A binder for this site on a TlpA family protein disulfide reductase, from the Terrabacteria group, faces a mixed chemical problem. Exposed aromatic, proline and methionine side chains lie among loop backbone groups and charged residues, so covering the nonpolar surface risks cutting polar neighbours off from water.

Target sequence: MQLEYDIEVTTVAPTAPYRVGDQVPDFTLPTLDGGEGRLSDYRGKVVLLVFTATWCPYCGAEAPFLEQEIWQRFQERGVQVIVIDVKEPPEMMRPFRDRYGWTFPVWLDQTGELGLTFAPQKEGLPPEVAIINAHFILDTEGRIRYREYLNMERFDARARTIAAELEKVLVQS

Starting design, a 76-residue helical minibinder: QVEITEEEYEAGKKLMINNGMFYDAIEEYLENADDDFVFTPETLMEIFEKALEKKGGIDREELKLLFKFLRALSYN

Predicted structure:
């Protein structure tokens, strides 16, 4: 018999990942360069969040195009790209960033706790893995307009779908 | 969907970390690919196998682990 605990259970343990339409709660993370990044400082811009790990071949395949086809094309059009590196020390990510010449911010989810709040539920796959290479497009108010988890059967390293979705969000804002 | 143990997952991560040439091979492949090309785990494995053969090979257990690792990463 279930007791009437709904409000407390809902507030204590939401298990569903963020969906299109949800407002992402504010968060602050250390950056690769030693400062801090705060999501709410980017209100007024469309934000692309990309969850990354240096051991992920799909992240490596996308990495040059994330700079060339997304950041360079969109940064002057009111889009901010932020990569979130999941559960890695900065010593792993610095050579990766340098290899691909990334000029957008890289934030460090060192504990993996942020990634868990975005991760999908998938049997047999740890959430900290399931979030890797996930993309979230937030509008100027921090609301999710598009999300994409890694689909290895149709991985487009050139991120053409991401670019198209950014164009849509820019028109709407 | 592929089941993978934590030990297998960590070993796959180390293979990727220790073989930076895989990222060189991916980049070279993409330079020659059609604009509408998309990856599959099979395509990645072909790239990695060729890169390892040039380096002097990799044992079959590492290849099996690497393929299992690549297939385990996808949410789909």
């Amino acid at each position: 018999m279930q007791l009437e605990y709904d409000i407390e259970v809902t507030t204590v343990a939401p298990t569903a990942p963020y969906r299109v339409g949800d407002q992402v709660p504010d968060f602050t993370l250390p950056t690769l360069d030693g400062g801090e990044g705060r999501l709410s400082d980017y209100r007024g811009k469309v934000v692309l969040l990309v969850f990354t790990a240096t051991w992920c071949p799909y992240c490596g395949a996308e990495a040059p195009f994330l700079e060339q086809e997304i950041w360079q094309r969109f940064q002057e059009r009111g889009v901010q790209v932020i990569v979130i590196d999941v559960k890695e020390p900065p010593e792993m990510m610095r050579p990766f960033r340098d290899r691909y010449g990334w000029t957008f911010p890289v934030w460090l989810d060192q504990t993996g706790e942020l990634g868990l709040t975005f991760a999908p539920q998938k049997e047999g796959l740890p959430p900290e893995v399931a979030i890797i290479n996930a993309h979230f497009i937030l509008d100027t108010e921090g609301r999710i307009r598009y999300r994409e988890y890694l689909n290895m059967e149709r991985f487009d390293a050139r991120a053409r779908t991401i670019a198209a979705e950014l164009e849509k969000v820019l028109v709407q804002s | 969907q592929v089941e993978i143990t934590e030990e297998e997952y960590e070993a796959g991560k180390k293979l990727m970390i220790n073989n930076g040439m895989f990222y060189d091979a991916i980049e070279e492949y993409l330079e020659n690919a059609d604009d509408d090309f998309v990856f599959t785990p099979e395509t990645l494995m072909e790239i990695f196998e060729k890169a390892l053969e040039k380096k002097g090979g990799i044992d079959r257990e590492e290849l099996k682990l690497l393929f299992k690792f690549l297939r385990a990463l996808s949410y789909n």

Every structure and outcome here reflects a computed view of the interface, and none is a laboratory measurement. Substitutions are always in the binder, and each variant is compared with the working design, the best one so far.

## Variant 1: position 69

Phe69→Tyr is predicted to be deleterious and is dropped. In helix 4, the phenylalanine rests against target Trp55, whereas tyrosine hydrogen bonds to that residue's backbone. The bond may not repay the lost packing and the cost of desolvating a hydroxyl.

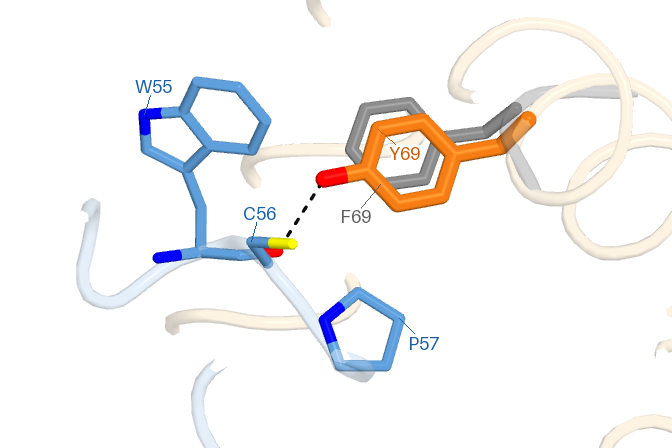
Phe69→Tyr, with the old side chain in gray, the new one in orange, and target Trp55, Cys56 and Pro57 in blue. Throughout, dashed lines are the polar contacts of just the one model drawn; the text counts only contacts that most of the models share.

## Variant 2: position 9

Tyr9→Met scores above the starting design and is carried forward. The helix 1 tyrosine touches target Trp55 and Val129, while methionine keeps only Val129. Binder Tyr23 gains hydrogen bonds to the backbone of target Trp55 and Cys56, although binder Tyr75 loses one to target Lys122. A slimmer, flexible side chain may let the binder settle better around the tryptophan.

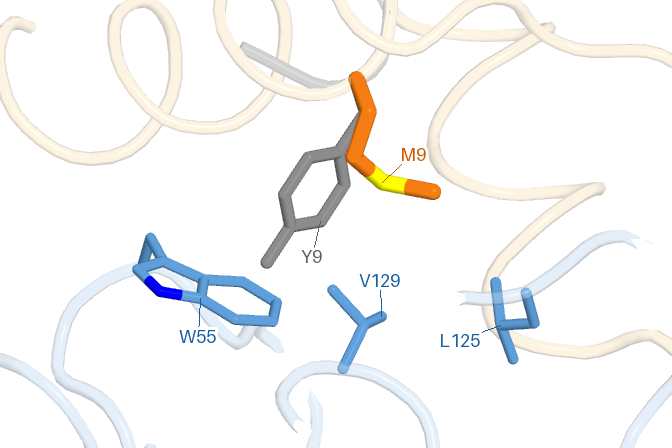
Tyr9→Met beside target Trp55, Leu125 and Val129.

## Variant 3: position 72

Ala72→Phe gives a poorer predicted binder, so alanine stays. In helix 4, alanine only grazes target Leu125, and the ring makes fuller contact. However, binder Tyr23 loses its hydrogen bond to target Cys56, suggesting that the added bulk disturbs the fit elsewhere.

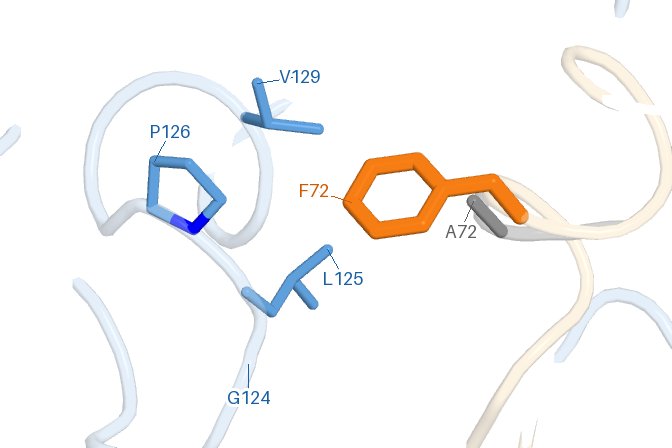
Ala72→Phe near target Gly124, Leu125, Pro126 and Val129.

## Variant 4: positions 39 and 76

Phe39→Leu/Asn76→Gln is predicted to be neutral and is not adopted. The loop phenylalanine lies against target Tyr58, Ala61 and Phe155; leucine retains the Phe155 packing and makes a backbone hydrogen bond to Tyr58. At the binder's C terminus, glutamine gives up a hydrogen bond to target Asn151. Gains and losses may cancel.

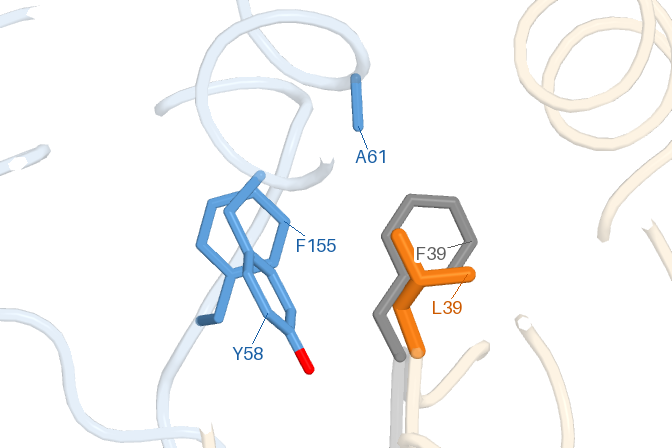
Phe39→Leu with target Tyr58, Ala61 and Phe155.

## Variant 5: positions 1 and 74

Gln1→Glu/Ser74→Met is predicted to be beneficial, and both substitutions enter the working design. Serine in helix 4 contacts only target Met152, while methionine also reaches Tyr58, Leu150, Asn151 and Phe155. The binder's first residue goes from brushing target Glu123 to having no stable partner. Filling a largely nonpolar recess is the likelier explanation, though neither substitution is tested alone.

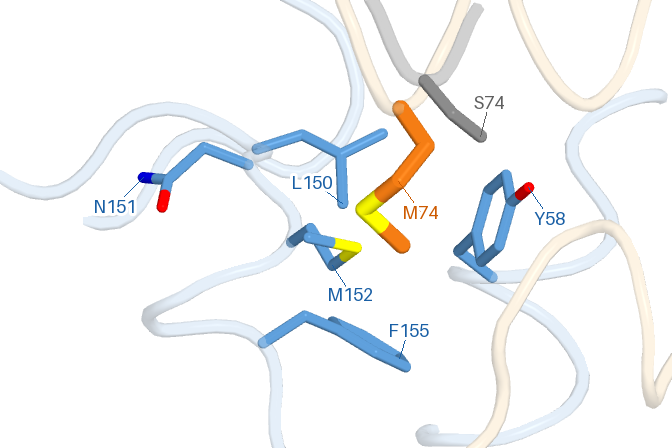
Ser74→Met among target Tyr58, Leu150, Asn151, Met152 and Phe155.

## Variant 6: position 72

Ala72→Phe, now in the Met74 background, scores below the working design and is discarded. The ring again meets target Leu125, and binder Tyr23 again loses its bond to target Cys56. Binder Met9 and Leu70 also separate from target Val129 and Pro57, respectively. The repeat suggests there is little room here.

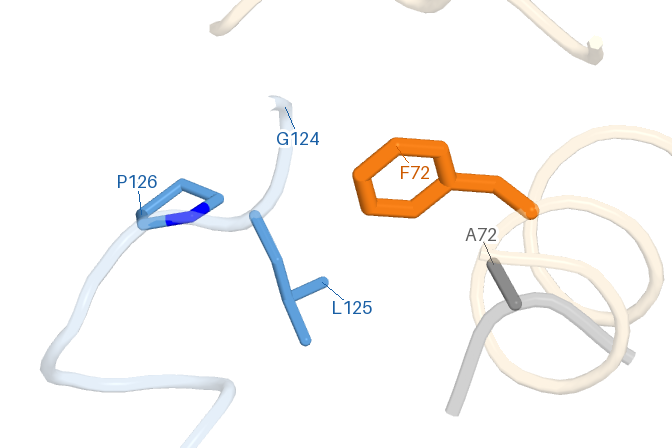
Ala72→Phe beside target Gly124, Leu125 and Pro126.

## Variant 7: position 9

Met9→Phe is a poorer predicted binder, and methionine remains. Phenylalanine keeps target Val129 and adds Trp55, as the original tyrosine did, while binder Tyr23 loses both its packing and its hydrogen bond with target Cys56. Since both aromatics trail methionine, the ring itself is the probable liability.

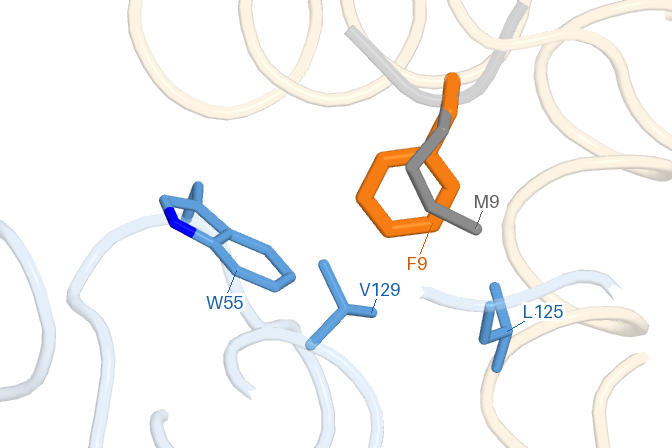
Met9→Phe with target Trp55, Leu125 and Val129.

## Variant 8: position 30

Leu30→Phe scores level with the working design, which keeps leucine. In helix 2, leucine contacts target Phe65, and phenylalanine extends to Ala157 and Arg158 as well. This spot appears to accept either hydrophobic residue without rewarding the extra surface.

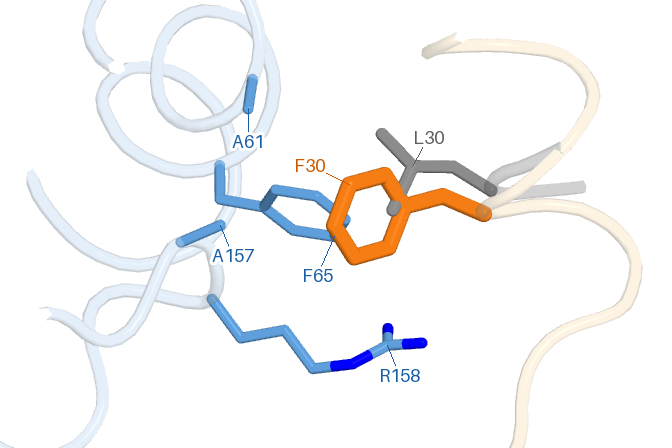
Leu30→Phe near target Ala61, Phe65, Ala157 and Arg158.

## Variant 9: positions 13 and 34

Lys13→Met/Asp34→Tyr is predicted to be strongly deleterious and is rejected. The helix 1 lysine lies against target Trp55, but methionine contacts target Ile7 and Val129 instead. Binder loop position 34 only skims target Arg158 with either side chain. Lysine can offer an indole both a hydrocarbon stem and a positive charge, so its loss plausibly matters, although the two substitutions are not separated.

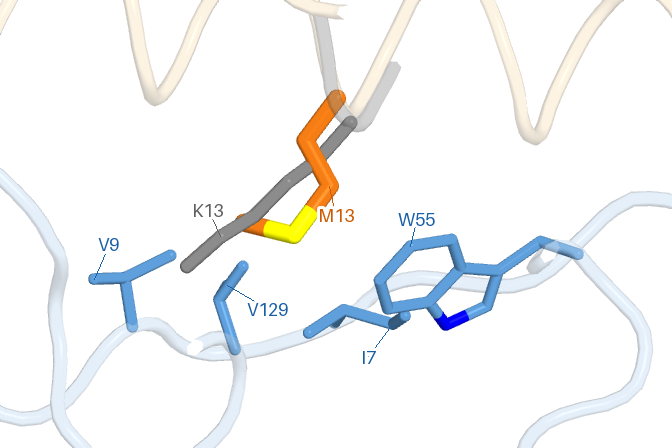
Lys13→Met, with the old binder overlaid on the new pose, near target Ile7, Val9, Trp55 and Val129.

## Variant 10: position 75

Tyr75→Val scores below the working design and is set aside. At the end of helix 4, tyrosine touches target Met152. Valine instead meets target Pro120, Ala130 and Tyr149 and pairs its backbone with Leu150. Meanwhile, binder Met74 loses target Phe155, and binder Asn76 loses target Leu125. The rearrangement may cost these neighbours more than valine gains.

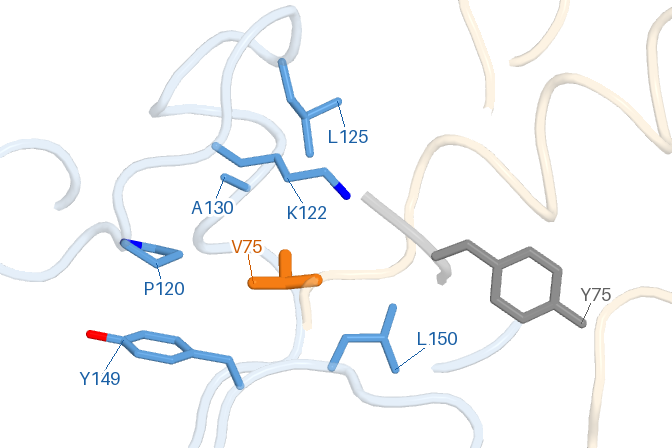
Tyr75→Val, with the old binder overlaid on the new pose, among target Pro120, Ala130, Tyr149 and Leu150.

## Variant 11: positions 27 and 37

Glu27→Arg/Phe37→Leu is a better predicted binder and becomes the working design. The helix 2 glutamate has no lasting contact, whereas arginine lies on target Pro64 and hydrogen bonds to the backbone of target Arg99. Binder Tyr23 also regains its bond to the target Trp55 backbone. Loop position 37 has no stable target partner either way, so arginine's reach and donor groups are the more plausible cause, without being isolated.

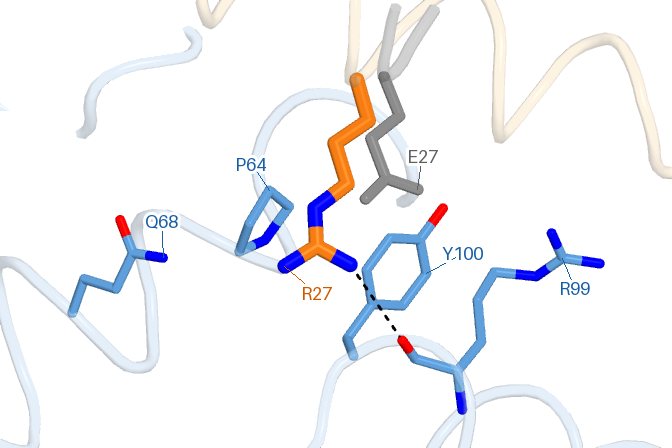
Glu27→Arg with target Pro64, Gln68, Arg99 and Tyr100.

## Variant 12: positions 24 and 44

Asp24→Asn/Leu44→Ile scores far below the working design and is dropped. The helix 2 aspartate forms a salt bridge with target Arg99, and neutral asparagine holds no steady contact. In helix 3, leucine spans target Pro57 and Tyr58, while isoleucine reaches only Tyr58. Lost charge, altered branching or both could be responsible.

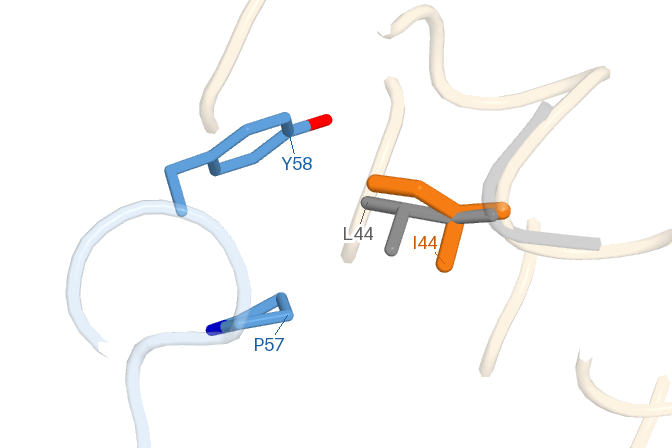
Leu44→Ile beside target Pro57 and Tyr58.

## Variant 13: positions 16 and 74

Met16→Leu/Met74→Tyr is a much poorer predicted binder and is not kept. Leucine in helix 1 preserves the contacts with target Trp55 and Pro57. Tyrosine keeps target Met152 and hydrogen bonds to Glu153, but abandons Tyr58, Leu150, Asn151 and Phe155. The rigid ring probably cannot enter the recess that methionine occupies, though Leu16 may share the blame.

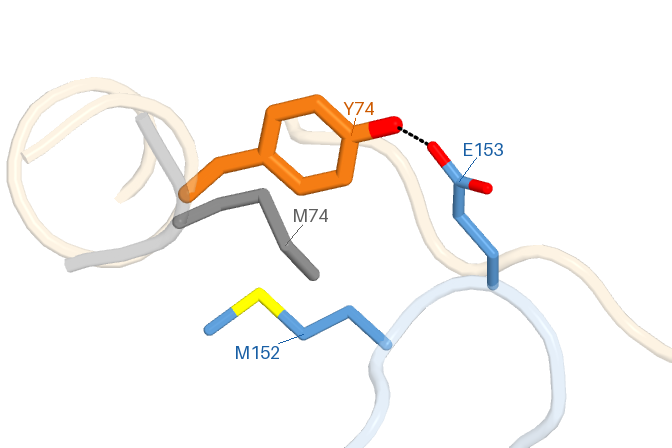
Met74→Tyr, with the old binder overlaid on the new pose, beside target Met152 and Glu153.

## Variant 14: positions 17 and 23

Ile17→Val/Tyr23→Asn is predicted to be strongly deleterious and is discarded. Valine in helix 1 still touches target Trp55 and Met92. The helix 2 tyrosine hydrogen bonds to the backbone of target Thr54, Trp55 and Cys56 and nestles against Cys56, Pro57, Gly60 and Arg99; asparagine makes only glancing contacts. It is probably too short to do either job, although a cost from valine cannot be excluded.

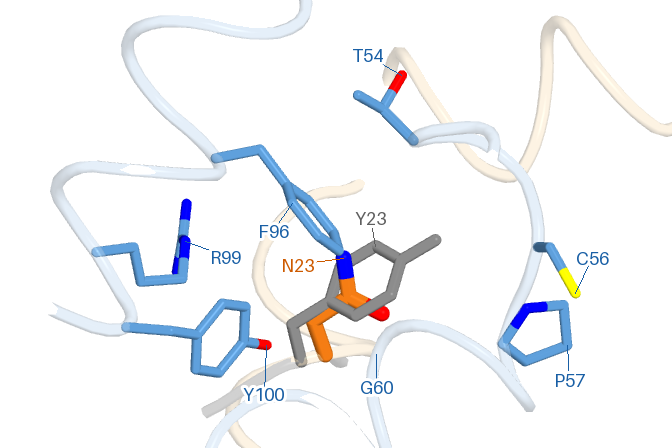
Tyr23→Asn among target Thr54, Cys56, Pro57, Gly60 and Arg99.

## Variant 15: positions 44 and 74

Leu44→Ile/Met74→Ile scores far below the working design, which stands. Binder Ile44 again misses target Pro57, and binder Ile74 keeps methionine's partners except target Phe155. Branching close to the backbone may limit reach at both sites. Both variants containing Ile44 fare badly, which casts suspicion on it without isolating it.

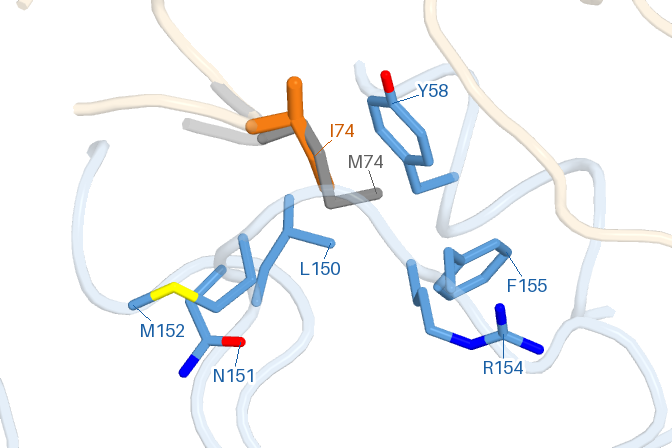
Met74→Ile with target Tyr58, Leu150, Asn151, Met152 and Phe155.

## Variant 16: positions 4 and 17

Ile4→Thr/Ile17→Glu is a far poorer predicted binder and is rejected. Beforehand, binder Ile4 in the N-terminal loop just brushes target Gly124, and binder Ile17 sits against target Trp55 and Met92. The variant cannot be placed reliably on the target, so no new contacts explain the result. A carboxylate facing that nonpolar patch is one plausible cause.

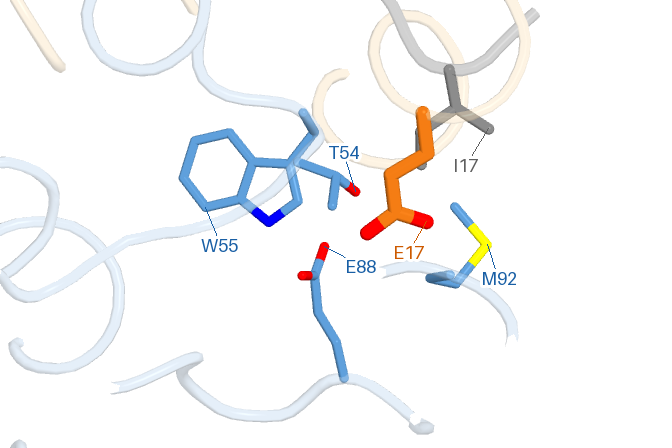
Ile17→Glu near target Thr54, Trp55, Glu88 and Met92.

## The resulting design

The best design overall is variant 11, carrying Gln1→Glu/Tyr9→Met/Glu27→Arg/Phe37→Leu/Ser74→Met. It scores far above the start, and its interface is predicted with confidence.

Final sequence: EVEITEEEMEAGKKLMINNGMFYDAIREYLENADDDLVFTPETLMEIFEKALEKKGGIDREELKLLFKFLRALMYN

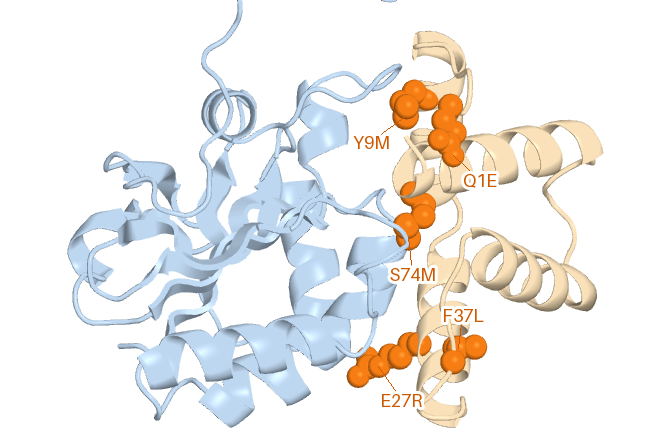
The final complex, with the target in pale blue, the binder in pale orange, and side chains that differ from the start as orange spheres.

## What the target asks of a binder

The predictions favor a largely nonpolar collar around target Trp55, Pro57 and Tyr58, supplied by binder Lys13, Met16, Ile17, Leu44, Phe69, Leu70 and Leu73. They favor flexible methionine at binder position 9, beside target Val129, and at position 74, reaching target Phe155. Binder positions 30 and 39 appear to accept leucine or phenylalanine.

On helix 2, the favored polar residues are Tyr23, bonding to the target backbone from Thr54 to Cys56, and Asp24 and Arg27, engaging the charge and backbone of target Arg99, respectively.

The predictions disfavor aromatics at binder position 9, phenylalanine at 72, tyrosine at 69 and valine at 75. With the uncertainty of paired substitutions, they also argue against replacing Lys13, charging position 17, shortening Tyr23, neutralizing Asp24, or putting isoleucine at 44 and isoleucine or tyrosine at 74.